# Binding a PTS EIIB type-3 domain with a helical minibinder

The surface this minibinder covers on its target, a PTS EIIB type-3 domain-containing protein, is a patchwork of loops and helices. The loops offer mostly hydrophobic side chains, while the helices add tyrosines, serines and lysines.

Target sequence: MNRNKPKIAEQSPKKIFLFDMIFSLISSDGLLQTQRLERKLTHFFQKAQKNVSVKVYDSSQIDKEAKRADILLLTPLLGYAKDKIESQFPEIPVFVISKEEYGTLDVEKIVEKLGTLYK

Starting binder, 67 residues: GLEENFRRVAKEVERRFRGEPIVTRRFIRQVFDEAAAEMRQLGVEPTLEDLLDTVGHEIQLMVAAAN

A model of the two together, with the target as the first chain:
Amino acid sequence: MNRNKPKIAEQSPKKIFLFDMIFSLISSDGLLQTQRLERKLTHFFQKAQKNVSVKVYDSSQIDKEAKRADILLLTPLLGYAKDKIESQFPEIPVFVISKEEYGTLDVEKIVEKLGTLYK
Amino acid sequence: GLEENFRRVAKEVERRFRGEPIVTRRFIRQVFDEAAAEMRQLGVEPTLEDLLDTVGHEIQLMVAAAN
């Protein structure tokens, strides 16, 4: 690992797009689990000094937005659509967050699943 | 069909969440209809297995948030 690497601001980030079902994102007061997950993922990559951005989208935005991602990350509620999304965007890796990972916000295990794609 | 899938999902959800005051048949219907509608908007035909999994998980999350 090079400790004197160039400024991160000169390279575009690897883009992780986190997709959730619409009704999950507009859930009742206080249930903001997907937003908490996004913030913890962003913090993880910032602490690891990786040039990775994370952004949350709802399922209606897949057609418009997903093509710009380097990685598509689906919440468990959207897991039923994995095969459809893989077919639609065959050159972009697609990962589904498990129910356990989502419920406990286990960002380390989620990132381990992403493997070498960001390392 | 979809109404038979609803009856089966509702029966299982009522069993799993017995004693939870927010888990009424009307609540399950609302979550079920929203999940099925979103699946169809994505071009995924709702199956019993997917509906049970998605509806069951969403209700589990809502019950956890209420407690």

Every structure and every verdict on binding here comes from computation, and none from measurement. Each candidate makes one substitution in the template, meaning the best design so far.

## Helices 2 and 3 across the target surface

Q: Binder E38, on helix 2, lies against target M21 and I22 and hydrogen-bonds to the backbone of I22 and F23. Does binding rise after E38L?

A: No, predicted binding falls, and the starting design remains the template. The candidate cannot be placed reliably on the target. Leucine cannot accept hydrogen bonds through its side chain, so losing those backbone bonds is a likely cause.

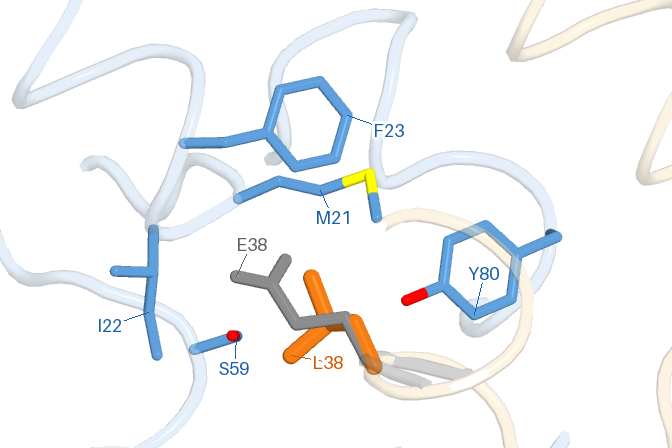
E38L laid onto the template's pose, with the old side chain gray, the new one orange, and target residues including M21, I22 and F23 blue. In every panel, a dashed line is a polar contact in that particular model; the text goes by what most predictions agree on, which may be fewer bonds.

Q: Binder M39, also on helix 2, rests against target Y80. Does M39G reduce the binder's hold?

A: Yes, the modelled hold is reduced, and M39 stays. No dependable bound structure emerges. Glycine probably costs both the contact with the tyrosine ring and some helix stability.

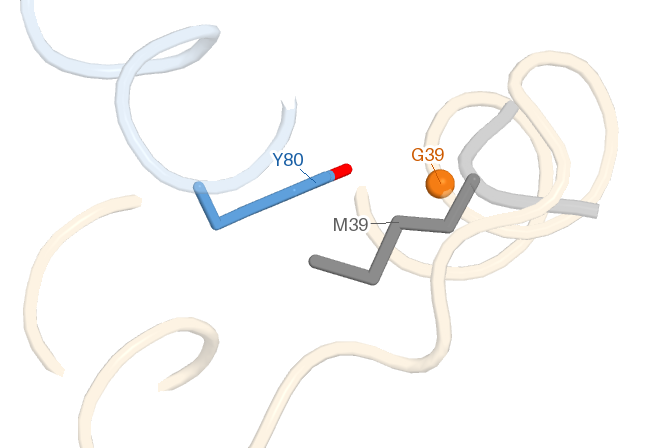
M39G beside target Y80.

Q: Would E38D, which shortens the binder glutamate reaching target M21, I22 and F23, leave the target more firmly bound than the template does?

A: No, less firmly in the prediction, so E38 is kept. The new contacts are uncertain. Aspartate retains the charge and leucine offers hydrophobic bulk, yet neither suffices, suggesting that this position needs both a polar tip and enough reach.

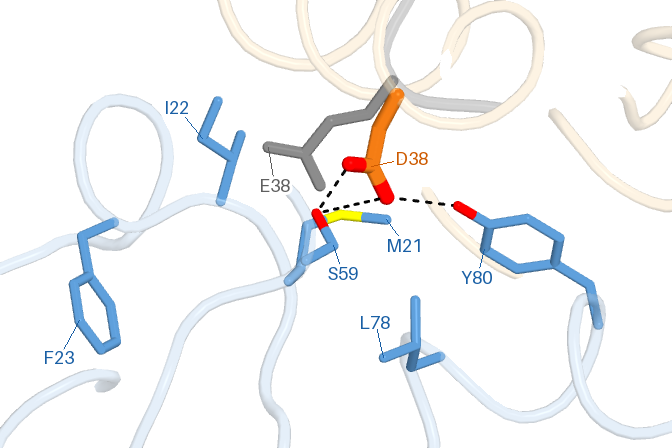
E38D near target M21, I22, F23 and S59.

Q: Binder A65, near the end of helix 3, only grazes target L31. Does binding rise after A65M?

A: No, it is predicted to fall, and alanine stays. With the candidate's placement unresolved, the contacts give no explanation, though a long side chain may crowd this edge.

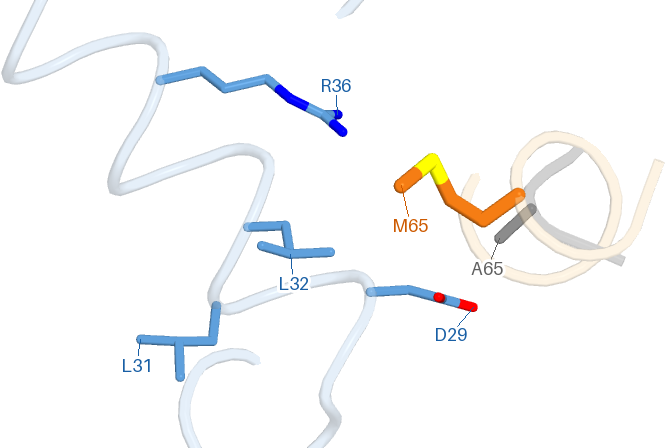
A65M near target D29, L31, L32 and R36.

Q: Binder L61, on helix 3, leans on target Y102. Does L61T loosen the hold?

A: Yes, the computed hold is looser, and the template is unchanged. Where threonine would sit is unclear. Being smaller, more polar and less suited to a helix, it is probably a poorer partner for the aromatic ring.

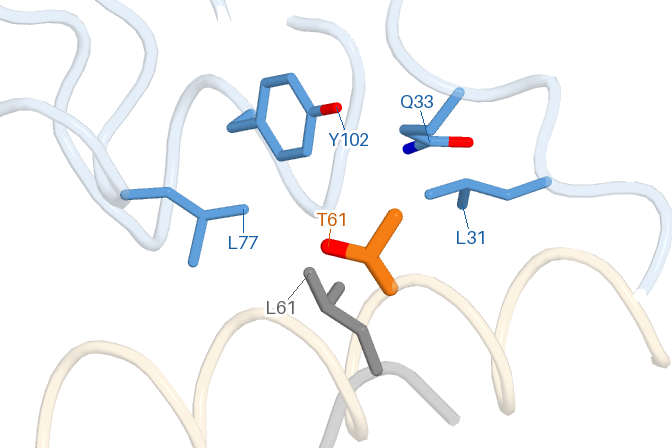
L61T near target L31, L77 and Y102.

Q: Does L61Y, putting a ring in place of that same leucine beside target Y102, bind the target more firmly than the template?

A: No, the prediction is for less firm binding, and leucine is retained. The model settles on no clear arrangement. Since smaller and larger replacements both lose ground, leucine's shape and wholly nonpolar character may be what counts.

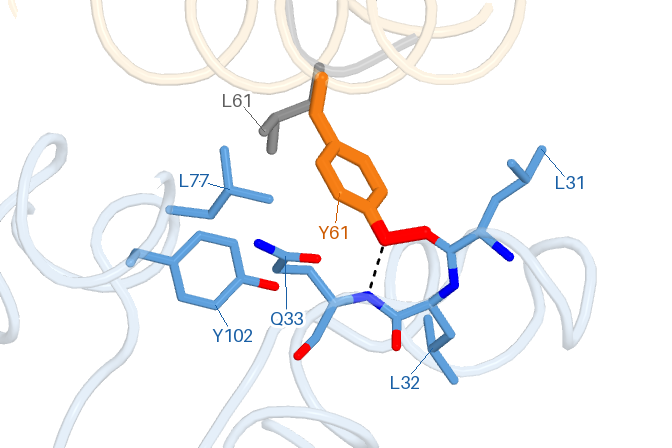
L61Y near target Q33, L77 and Y102.

Q: Binder D50, early in helix 3, touches target Y80. Does binding improve with D50P?

A: No, predicted binding declines, and D50 stays. There is no trustworthy pose to inspect. Proline removes the charge and constrains the backbone, which may distort this part of the helix.

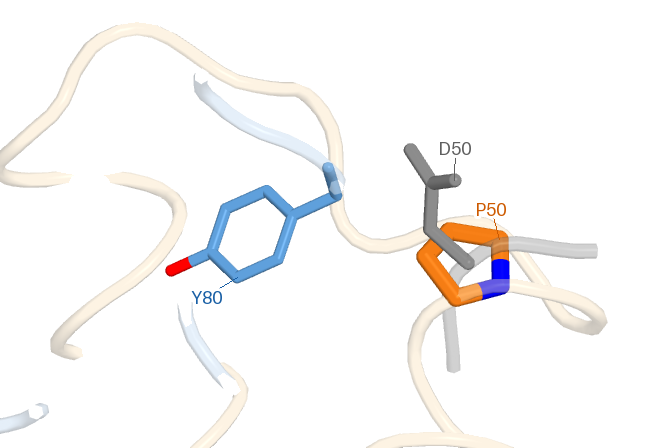
D50P beside target Y80.

Q: Binder H57, midway along helix 3, nestles among target P76, L77 and K99. Does H57S weaken the grip?

A: Yes, a weaker grip is predicted, so histidine is kept. Although the bound geometry is uncertain, serine is probably too short to fill the space that the ring occupies.

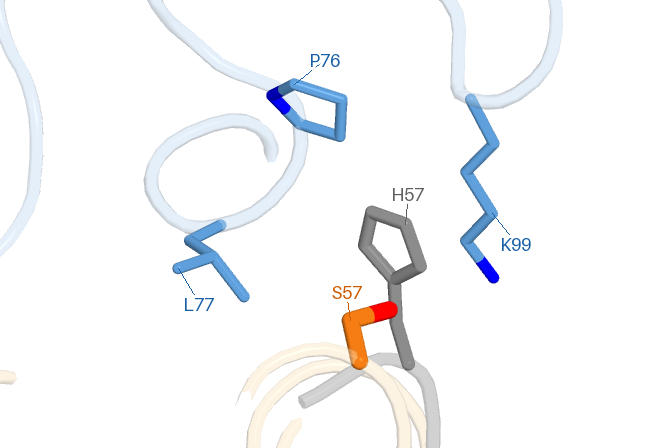
H57S with target P76, L77 and K99.

Q: Does D50W, replacing the binder aspartate next to target Y80, leave the target more firmly bound?

A: No, far less firmly according to the model, and the template stands. No convincing complex forms. Binder M39, L42 and V44 already surround that tyrosine, so tryptophan may find no room. Like proline, it also removes a negative charge that may be useful here.

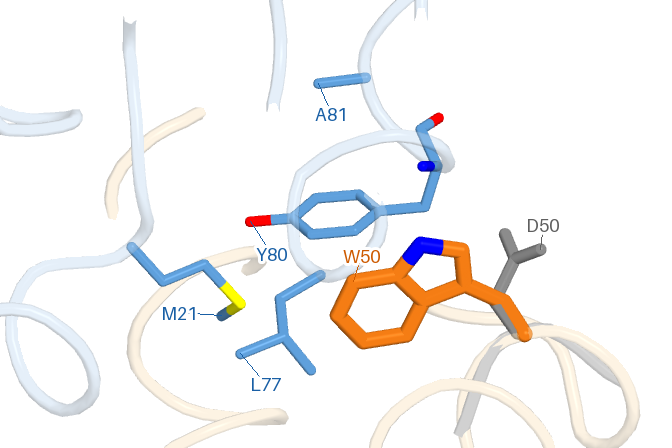
D50W laid onto the template's pose, near target L77, Y80 and A81.

Q: Binder D53, on helix 3, forms a salt bridge with target K99. Does D53T reduce the hold?

A: Yes, the predicted hold is reduced, and D53 remains. Threonine's contacts cannot be assigned, but a neutral side chain cannot make the salt bridge, which is the likely loss.

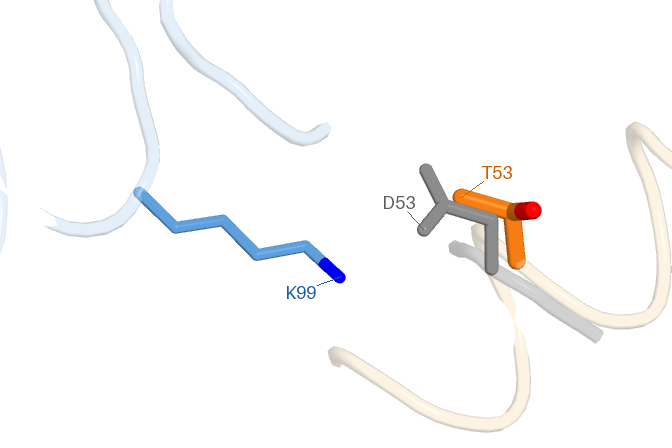
D53T beside target K99.

Q: Binder L42, at the end of helix 2, contacts target S59 and Y80, and its backbone hydrogen-bonds to target K84. Is the target held more firmly with L42W?

A: No, it is modelled as less firmly held, and L42 stays. The candidate's position is poorly defined. The bulky indole may push the helix end away from the target.

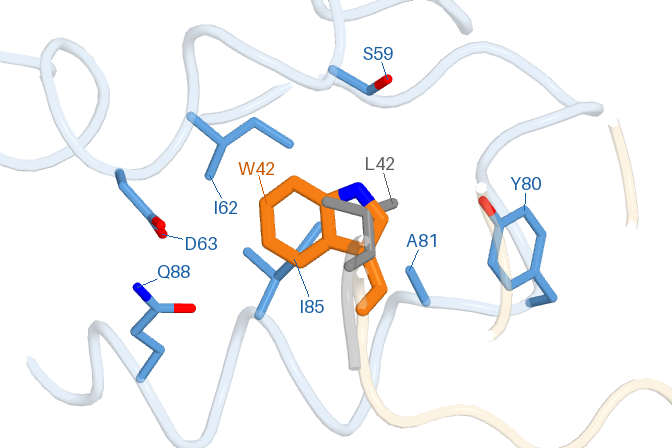
L42W near target S59, I62, Y80 and A81.

## The two ends of helix 2

Q: Binder Q41 sits late in helix 2 and makes no consistent contact with the target. Does binding rise after Q41R?

A: Yes, predicted binding rises sharply, and this candidate becomes the template. R41 hydrogen-bonds to the backbone of target S59 and lies against S60. Binder E34 gains a hydrogen bond to the backbone of target S24, and binder E58 meets target I26. Binder E38 now touches target S59 but loses its bond to the I22 backbone. Arginine's length and hydrogen-bond donors seem to anchor this end of the helix, helping the rest of the interface settle.

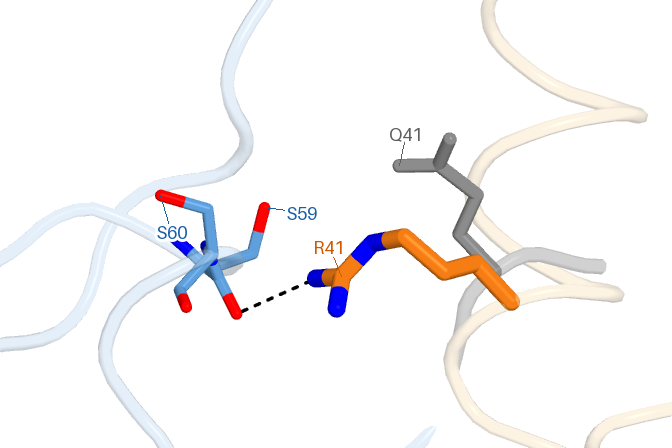
Q41R with target S59 and S60.

Q: Toward the other end of helix 2, binder Q30 just brushes target L25. Does Q30Y weaken the hold?

A: Yes, the computed hold is much weaker, so Q30 is kept. Y30 only skims target I26. Binder V31 loses contact with target F23, binder E34 loses its bond to the S24 backbone, and binder E38 parts from target S59. The ring appears to disturb the seating of the helix while adding little itself.

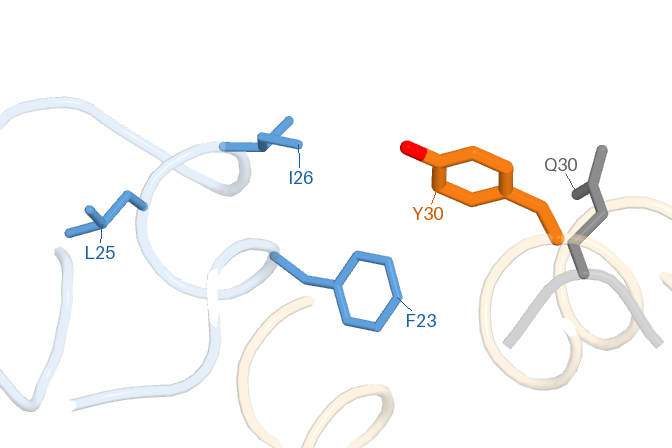
Q30Y near target F23, L25 and I26.

Q: Binder R41 bonds to the backbone of target S59 and touches S60. Does R41H bind more firmly than the template?

A: No, far less firmly in the prediction, and arginine stays. The complex is no longer well defined. Histidine, like the original glutamine, is shorter and probably cannot reach that backbone as arginine does.

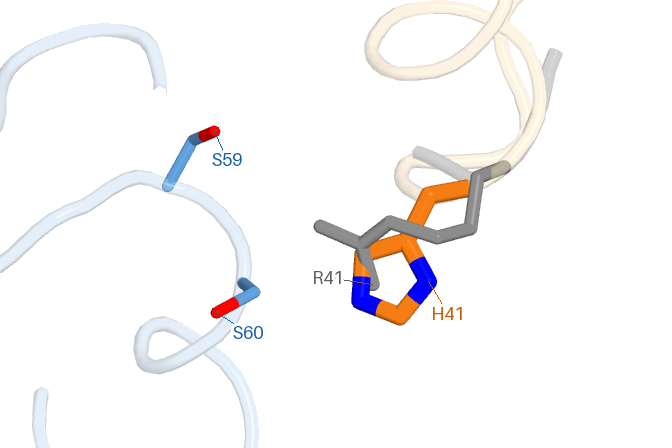
R41H with target S59 and S60.

## The binding face of helix 3

Q: Binder L61 still rests against target Y102. Does binding rise after L61V?

A: No, predicted binding drops steeply, and L61 remains. No reliable placement is found. Valine is nonpolar, so hydrophobicity alone seems insufficient. Together with threonine and tyrosine, it points to a need for leucine's particular length and shape.

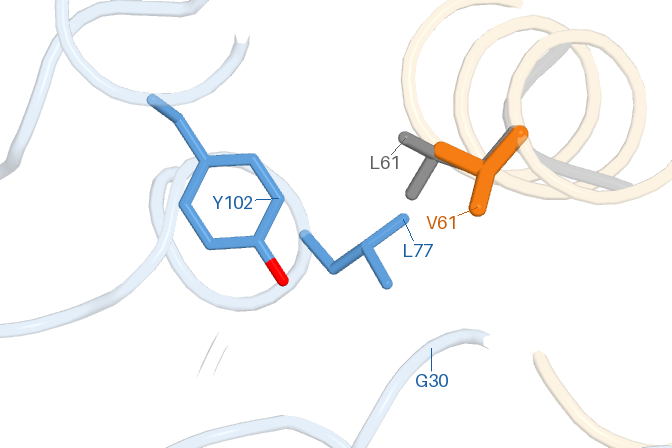
L61V laid onto the template's pose, near target G30, L77 and Y102.

Q: Binder D53 still pairs with target K99. Does D53Y loosen the grip?

A: Yes, the modelled grip loosens greatly, and the template is unchanged. The tyrosine's contacts are unknown. Small and large neutral replacements both do worse, which supports the inference that the negative charge matters.

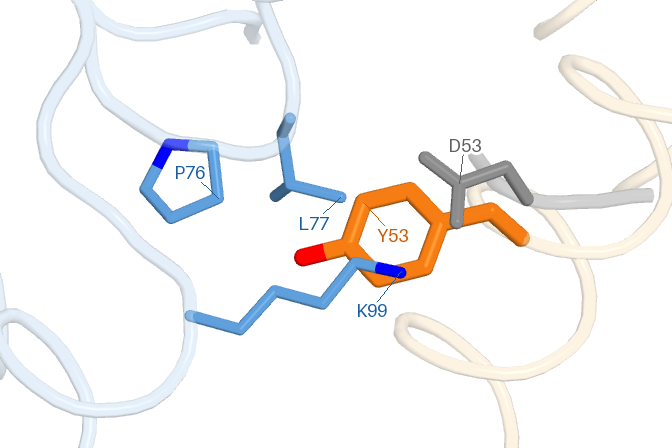
D53Y near target P76, L77 and K99.

Q: Binder E58 lies against target F23, I26 and L77. Does the charge reversal E58K leave the target more firmly bound?

A: Yes, more firmly by prediction, and K58 joins R41 in the template. Lysine keeps the contacts with target F23 and L77 but not I26. Binder E38 also loses target S59, and binder T54 loses target M21, so the contacts do not explain the gain. Lysine's longer hydrocarbon stem may suit these hydrophobic neighbours better than a carboxylate does.

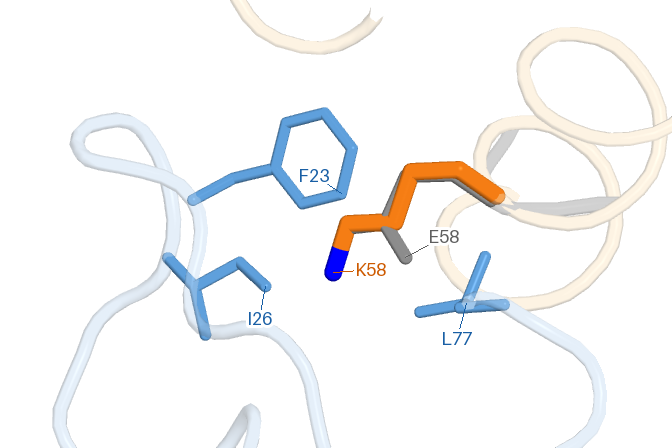
E58K with target F23, I26 and L77.

## Facing the target loop from M21 to S27

Q: Binder A35, in the middle of helix 2, touches target F23. Does binding rise after A35I?

A: Yes, it is predicted to rise, and I35 is carried forward. Isoleucine contacts target M21 instead, while binder T54 gains target L77 and Y80. Binder V31 loses target F23, and binder E34 loses its bond to the S24 backbone. The larger nonpolar side chain probably fills space beside M21 and shifts the packing enough to outweigh those losses.

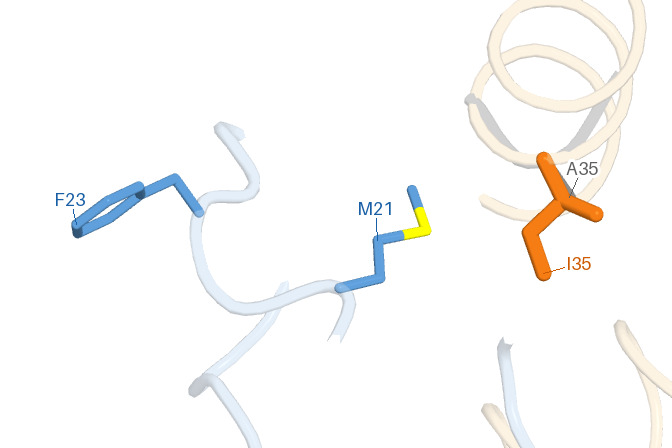
A35I with target M21 and F23.

Q: Binder M62, on helix 3, lies along target I26 and S27. Does M62Y reduce the hold?

A: No, the predicted hold is about the same, and the template keeps methionine. Y62 exchanges those contacts for a hydrogen bond to target S24, apparently a roughly even trade.

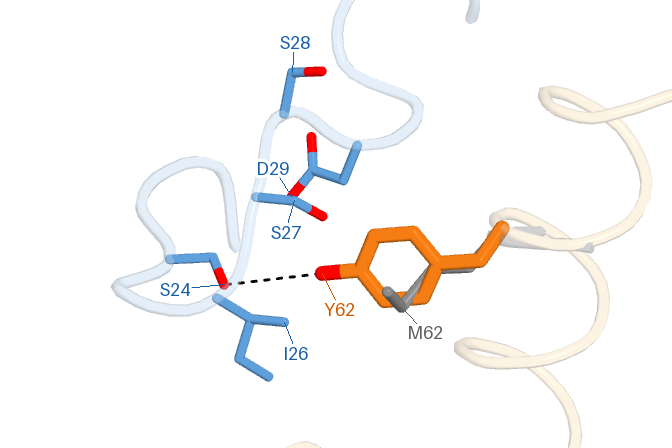
M62Y near target S24, I26 and S27.

## The interface as a whole

The best design is Q41R+E58K+A35I. It is predicted to bind far better than the starting design, and its interface is modelled with confidence.

Final sequence: GLEENFRRVAKEVERRFRGEPIVTRRFIRQVFDEIAAEMRRLGVEPTLEDLLDTVGHKIQLMVAAAN

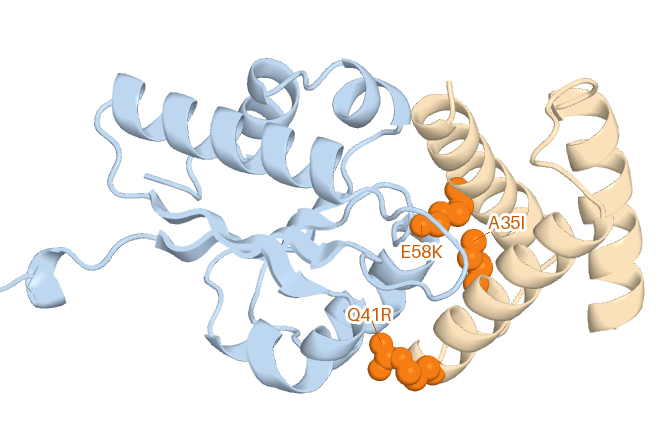
The final complex, with the target pale blue, the binder pale orange, and the side chains of A35I, Q41R and E58K as orange spheres.

The predictions favor a hydrophobic centre bordered by polar side chains of the right reach. In the final model, binder I35 covers target M21, while binder M39, L42, V44, D50 and T54 gather around target Y80. Binder T54, H57, K58 and L61 meet target L77, which is now L61's partner in place of Y102. Among the residues compared, the preferences are isoleucine at 35, methionine at 39, leucine at 42 and 61, aspartate at 50, histidine at 57 and lysine at 58.

Around that centre, the models favor arginine at binder position 41 to reach the backbone of target S59, a full-length glutamate at 38, which ends up hydrogen-bonded to the same serine, and aspartate at 53 opposite target K99. Binder E34 hydrogen-bonds to target S24 and the L25 backbone, while binder Q30, V31 and M62 cover target I26. Position 62 accepts tyrosine about as well as methionine.

The predictions argue against trimming the side chains at binder positions 38, 39, 41, 57 and 61, neutralizing 53, or introducing glycine at 39 or proline at 50. They also disfavor large aromatic residues at 30, 42, 50, 53 and 61, and methionine at 65. Extra size appears to help where the side chain finds a chemically suitable partner, as isoleucine does at target M21 and arginine at the target's backbone.